# Substitutions in a minibinder against a Streptomyces primase/polymerase

Our target is the N-terminal region of a bifunctional DNA primase/polymerase from Streptomyces.

Target sequence: MNPTLTHTDADLSDLILGPLELGWLRPTGRVPDVLLAWENGALGEVPAGLAWDVVRLPTGVAYETVRRLRTARAPLGPVLATPLGVDFLVTPGSADGWDAPGSARLPDRTLVLLPHPDYFEPRHLGNRSWIVRPATGALTEGPALRDAYALARATAQTTR

Starting minibinder: SGLSPEDAAEFERELDEFAERLERFTGRDPDDPAVQREFQPLLEDFKRFLRRLVETGQFPELAQDIRNLSKASMPGAQAVMRNLIRSIRARLAQ

The predicted pose of the binder on its target:
């Protein structure tokens, strides 16, 4: 047995040892680099536009937006809280022309920093935490996101 | 699963052998050309093993993993192999 193995190494192995659903990540071509980053306790780095686009919503409205997508039984992809807002991974092209107020589709090649999927609230890595953990290859559709966001914004205005 | 118990057991034994082979590279310098040359046969054997799993029809997603492995650095390939050994073992146990 390697005498340099530490409790931290065993904890990282436990995070990686559990079955990971990587259907959302496989099409990016970055699985080897991302898994290596996660094994090292780091954020994975994936450019937007390789396999999914990213729409960033303001944090104050994002949780209600998720709730509305679930109520509508819309396909719901990974959702990540970040210091800059809440990032929704969406079907490529489905958010083209995105113009909803207070939000943005991130430009292609914007680097998205992804924590291991076990970092969901209250756990954070680099001030990032999954709100909807990545699982299969399911992604959110831009039109459904736009509708849910519009309703969530309306709800926030009503409760002010 | 769609696999006979005999096929599943054989795949599990092969996974154990891959795990042992992979462990021999722990702590070795991935930038050392001699280490890379020793690693390459393991990687090619593992990709052939994944192809056999894809051909069963029970693991179609692994086709993308084969493509990703073909482009990976040695440390990246090791990470993918560790993850796949665990996830395939979990699938075979279902």
């Amino acid at each position: 047995m390697n005498p340099t193995l530490t409790h931290t190494d065993a904890d990282l192995s436990d995070l990686i040892l559990g079955p990971l659903e990587l259907g959302w990540l496989r099409p990016t071509g970055r699985v080897p680099d991302v898994l290596l980053a996660w094994e090292n306790g780091a954020l994975g780095e994936v450019p937007a536009g390789l396999a999914w686009d990213v729409v960033r919503l303001p944090t104050g409205v994002a949780y209600e937006t998720v709730r509305r997508l679930r109520t509508a039984r819309a396909p719901l992809g990974p959702v990540l809280a970040t210091p800059l807002g809440v990032d929704f991974l969406v079907t490529p092209g489905s958010a083209d022309g995105w113009d909803a107020p207070g939000s943005a589709r991130l430009p292609d090649r914007t680097l998205v920093l992804l924590p291991h999927p076990d970092y969901f609230e209250p756990r954070h890595l680099g001030n990032r935490s999954w709100i909807v953990r990545p699982a299969t290859g399911a992604l959110t559709e831009g039109p459904a996101l736009r509708d849910a966001y519009a309703l969530a914004r309306a709800t926030a205005q009503t409760t002010r | 699963s769609g696999l006979s118990p005999e096929d599943a057991a054989e795949f599990e034994r092969e996974l154990d052998e891959f795990a042992e082979r992979l462990e021999r590279f722990t702590g070795r310098d991935p930038d050392d050309p001699a280490v890379q040359r020793e690693f390459q046969p393991l990687l090619e054997d593992f990709k052939r093993f994944l192809r056999r799993l894809v051909e069963t029809g029970q693991f179609p997603e692994l086709a993308q993993d084969i493509r990703n492995l073909s482009k990976a650095s040695m440390p990246g390939a090791q990470a993918v192999m560790r993850n796949l050994i665990r996830s395939i073992r979990a699938r075979l146990a279902q």

The structures and binding outcomes we'll see are computational predictions, not measurements, so experiments might tell a different story.

## G76A

We begin in the binder's fourth helix, where Gly76 just grazes the target's Pro32 and Leu36. With alanine here, we'd expect binding on par with the starting design's.

The added methyl group rests against both residues, and the binder's Arg86 gains a hydrogen bond to the backbone of target Leu17. Apparently that isn't enough, so the start remains our working design.

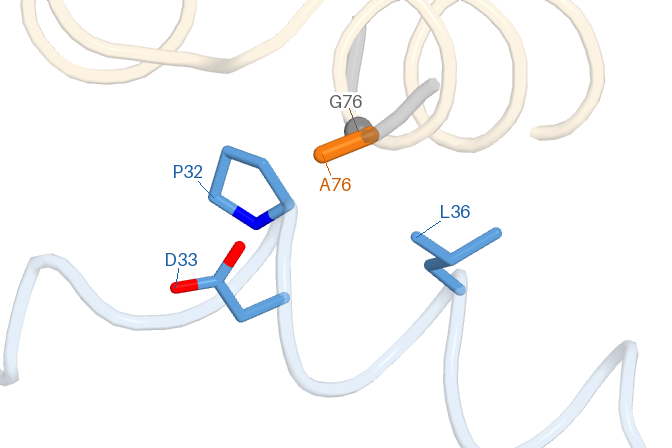
G76A beside target Pro32, Asp33 and Leu36, with the old side chain gray, the new one orange and target residues blue, as in all the close-ups. These views use one predicted model apiece and draw its polar contacts as dashes; a bond that most other predictions lack is treated as absent in the text.

## G76F

Now put phenylalanine in place of that same glycine, next to the target's Pro32 and Leu36. This mutant is predicted to underperform the working design badly.

The model can't place it reliably. The gap probably has room for a methyl group but not a ring.

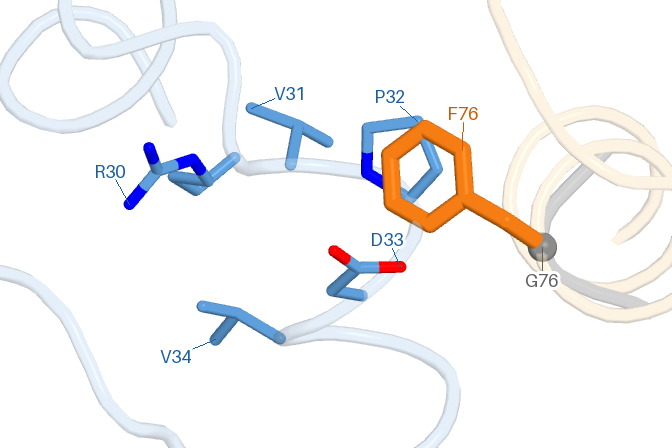
G76F laid onto the earlier pose, with target residues Arg30 through Val34.

## D65F

In the binder's third helix, Asp65 lies against the target's Arg26 and forms a salt bridge with it. With phenylalanine, the predicted strength of binding shrinks sharply.

No dependable bound structure emerges. An aromatic ring can stack with arginine, but here it seems a poor trade for a negative charge.

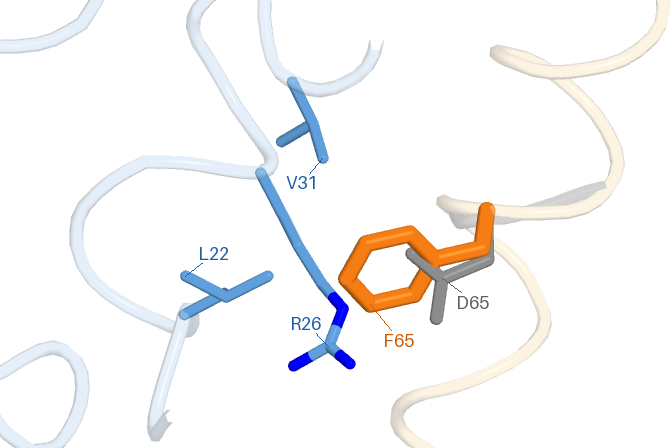
D65F laid onto the earlier pose, near target Leu22, Arg26 and Val31.

## D65W

What about tryptophan in place of Asp65, the partner of target Arg26? We'd expect binding to be much weaker than the working design's.

Again the placement is uncertain. Both aromatics remove the charge and add bulk, and either effect could be responsible.

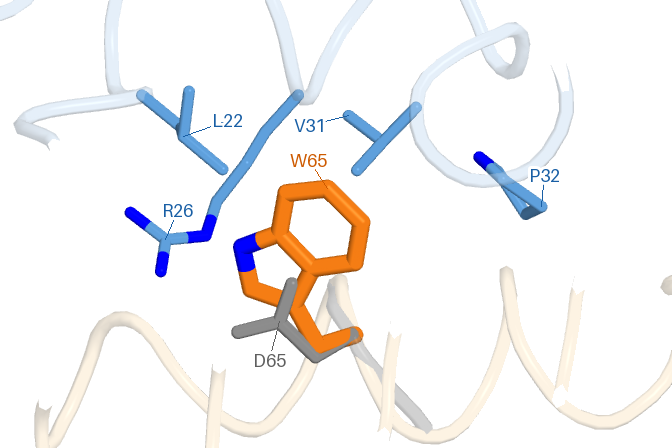
D65W laid onto the earlier pose, near target Leu22, Arg26, Val31 and Pro32.

## N68S and A72V

The binder's Asn68, in the third helix, and Ala72, in the following loop, both touch target Pro32. With serine and valine there, the mutant is predicted to fall far behind the working design.

Both new residues still touch Pro32, so the contacts don't explain the drop, and we can't say which substitution causes it.

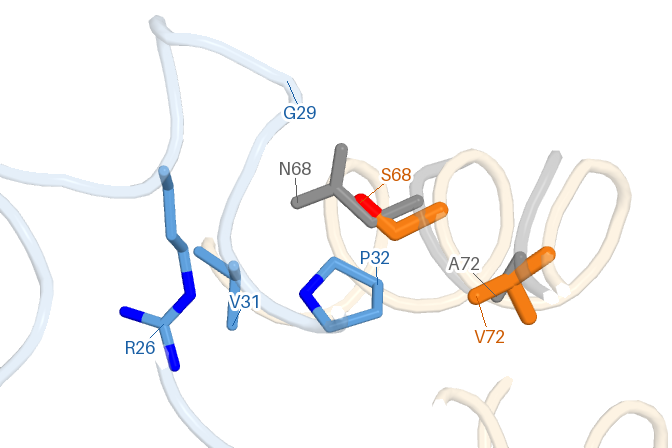
N68S and A72V with target Arg26, Gly29, Val31 and Pro32.

## P75W

Next, tryptophan replaces the binder's Pro75, which meets target Leu36 from the fourth helix. The computed strength of binding falls steeply.

Tryptophan reaches the same leucine and finds no new partner. Perhaps proline's rigidity helps shape the start of this helix, though the contacts can't tell us.

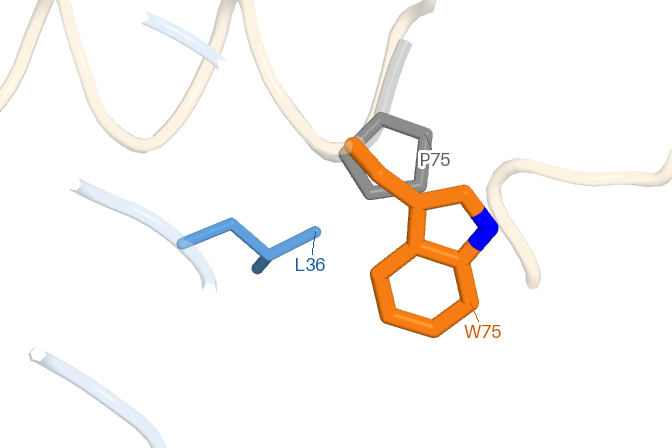
P75W beside target Leu36.

## N68Q and G76A

Here glutamine replaces the binder's Asn68, which touches target Pro32, and alanine replaces Gly76, which brushes Pro32 and Leu36. We'd expect stronger binding than the working design's, and we carry both substitutions forward.

Gln68 hydrogen-bonds to the backbone of the target's Arg26 and Val31 while lying against Gly29, Val31 and Pro32. Ala76 settles against Pro32 and Leu36, and the binder's Ala79 picks up target Glu39. Since G76A alone made little difference, glutamine is the likely source of the gain, at least alongside Ala76. Its extra methylene plausibly brings the amide within reach of the backbone.

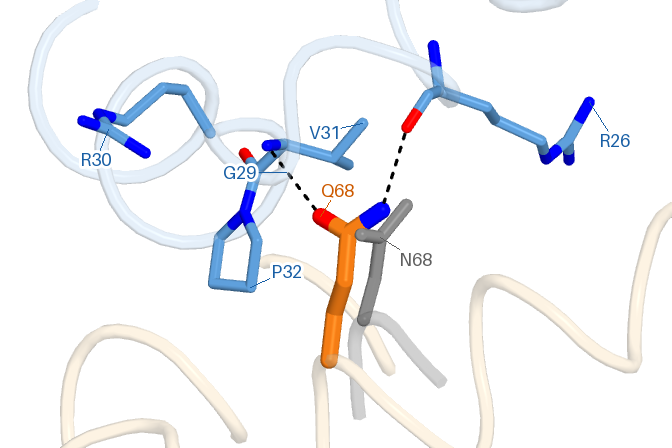
N68Q with target Arg26, Gly29, Arg30, Val31 and Pro32.

## Q58G

Gln58 sits in a binder loop and has no lasting contact with the target. The glycine mutant is predicted to outperform the working design, and it takes over that role.

Gly58 makes no stable contact either, so the interface offers no explanation. Glycine may let the loop turn more comfortably, but that's a guess.

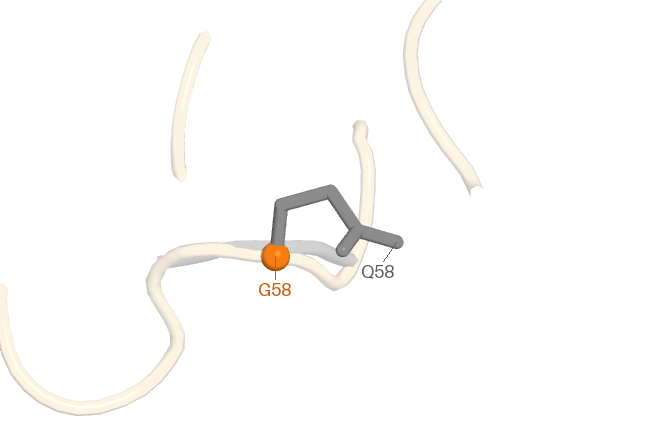
Q58G, with no target residue close enough to draw.

## Q64H and Q68R

Back in the binder's third helix, histidine replaces Gln64, which leans on target Arg26, and arginine replaces Gln68, with its hydrogen bonds to the target backbone. The predicted strength of binding drops a long way.

The model finds no convincing arrangement for the complex. Losing the amide at 68 and bringing positive charge near Arg26 could both hurt, though histidine may share the blame.

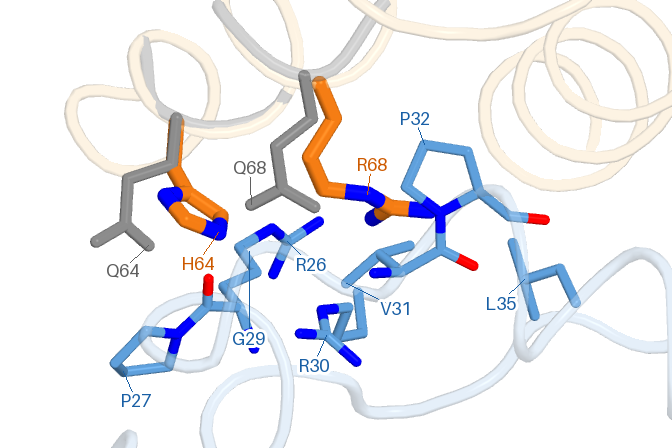
Q64H and Q68R laid onto the earlier pose, with target Arg26, Pro27, Gly29 through Pro32, and Leu35.

## V80Y

The binder's Val80, in the fourth helix, nestles against target Val31 and Pro32. With tyrosine, we'd expect far weaker binding than the working design's.

Yet tyrosine keeps those partners and adds Leu35. Touching more needn't mean fitting better, and the ring may crowd a spot suited to valine.

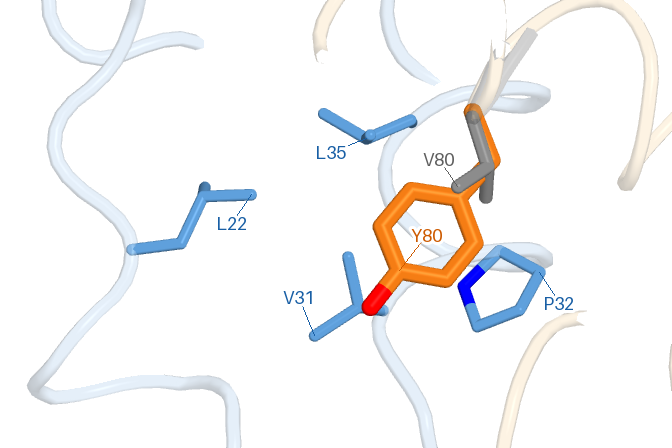
V80Y among target Leu22, Val31, Pro32 and Leu35.

## E61I and A79L

Isoleucine now replaces the binder's Glu61, which lies along target Arg26, and leucine replaces Ala79, which touches Leu35, Leu36 and Glu39. The pair is predicted to underperform the working design by a wide margin.

We get no trustworthy pose. The mutant loses an acid near the arginine and adds bulk between helices, and we can't separate those effects.

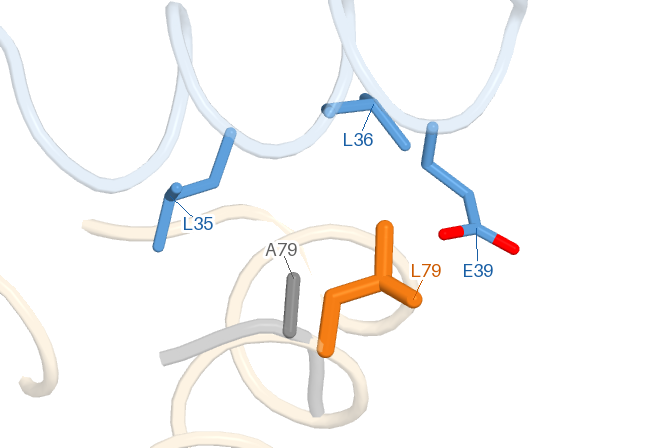
A79L beside target Leu35, Leu36 and Glu39.

## E61N and A76P

This time the binder's Glu61, against target Arg26, becomes asparagine, and Ala76, against Pro32 and Leu36, becomes proline. The modelled strength of binding shrinks greatly.

The binder's position is again unresolved. A proline directly after Pro75 could distort the helix. Both mutants at 61 also remove its charge, but neither does so in isolation.

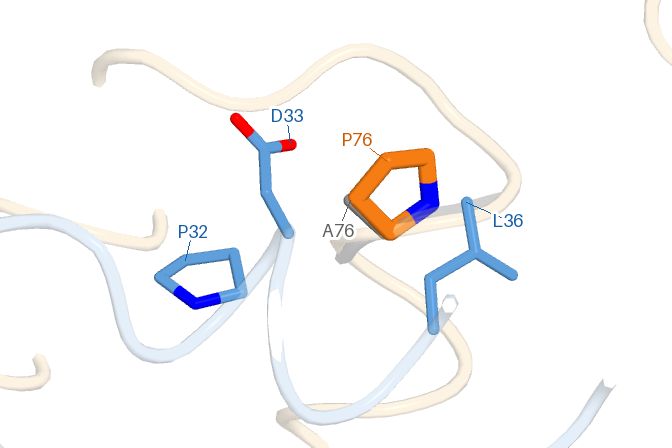
A76P laid onto the earlier pose, near target Pro32, Asp33 and Leu36.

## L84M

Leu84, in the binder's fourth helix, only skims target Arg26. With methionine, we'd expect binding to be much weaker than the working design's.

Met84 has no persistent target contact, but so small a loss hardly explains the result. Leucine may help support the binder's own fold.

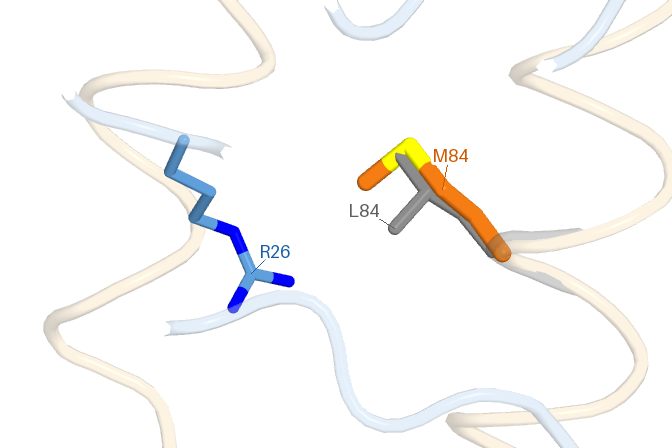
L84M near target Arg26.

## Q64E and Q68L

Glutamate replaces the binder's Gln64, beside target Arg26, and leucine replaces Gln68, which hydrogen-bonds to the backbone of Arg26 and Val31. This mutant is predicted to trail the working design, though not drastically.

Glu64 still touches Arg26, without forming a salt bridge. Leu68 keeps the contacts with Gly29, Val31 and Pro32, but its side chain can't hydrogen-bond. The binder's Ala76 also loses target Leu36, and Val80 loses Val31. This fits a role for the amide at 68, although Glu64 may contribute to the decline.

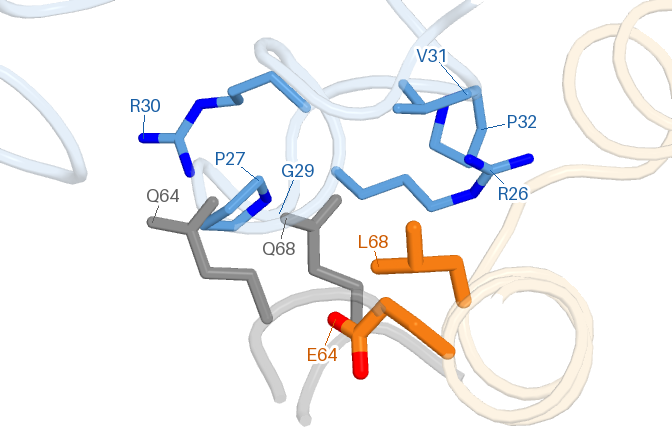
Q64E and Q68L with target Arg26, Pro27, and Gly29 through Pro32.

## R82D

The binder's Arg82 reaches from the fourth helix to form a salt bridge with target Glu39. With aspartate, the predicted strength of binding plunges.

The model can't settle on a binding mode. We've likely exchanged an attraction for repulsion between two acids.

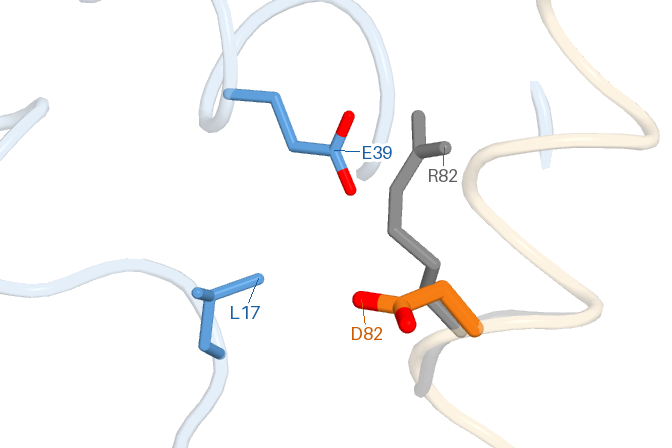
R82D laid onto the earlier pose, with target Leu17 and Glu39.

## R67E

Arg67, in the binder's third helix, has no sustained contact with the target. With glutamate, we'd expect stronger binding than the working design's, so we keep the substitution.

Glu67 doesn't engage the target either, and the binder's Ala79 loses its contact with Glu39, so contacts don't account for the gain. A more negative helix might suit the target's Arg26 and Arg30 from a distance.

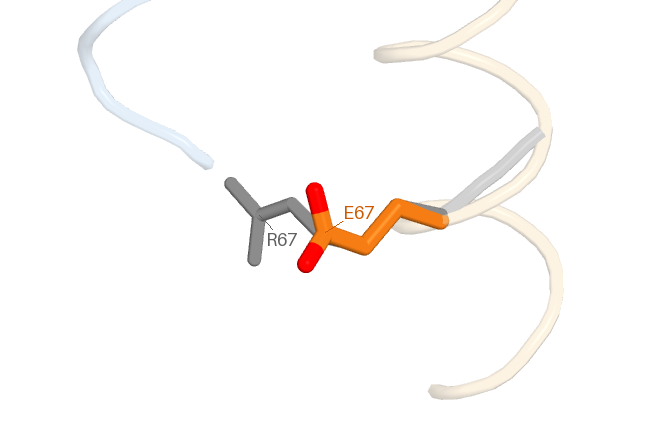
R67E, with no target residue close enough to draw.

## Q58G, R67E, N68Q and G76A together

These substitutions make up our best design, which is predicted to bind far better than the start, with a confidently modelled interface.

Final sequence: SGLSPEDAAEFERELDEFAERLERFTGRDPDDPAVQREFQPLLEDFKRFLRRLVETGGFPELAQDIEQLSKASMPAAQAVMRNLIRSIRARLAQ

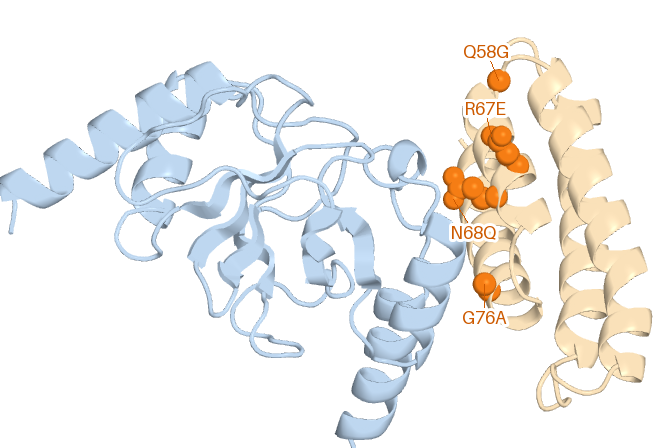
The final complex, with the target pale blue, the binder pale orange and the side chains that differ from the start as orange spheres.

So what does this target want? The predictions favor a polar third helix facing its Arg26, with the binder's Asp65 supplying a salt bridge and Glu61 and Gln64 alongside. At binder position 68 they favor glutamine, whose amide reaches the target backbone at Arg26 and Val31.

Over the target's hydrophobic patch of Val31, Pro32, Leu35 and Leu36, they favor compact side chains: the binder's Ala72, Pro75, Ala76, Ala79 and Val80, although the evidence at 72 and 79 comes only from paired substitutions. Farther along, Asn83 meets target Leu35, Arg86 meets Leu17 and Gly18, and position 82 appears to need a positive charge for Glu39.

The predictions argue against aromatics at binder positions 65, 75, 76 and 80, and against an acid at 82. Finally, look beyond the direct contacts: the model prefers Gly58, Glu67 and Leu84, even though they have little or no hold on the target.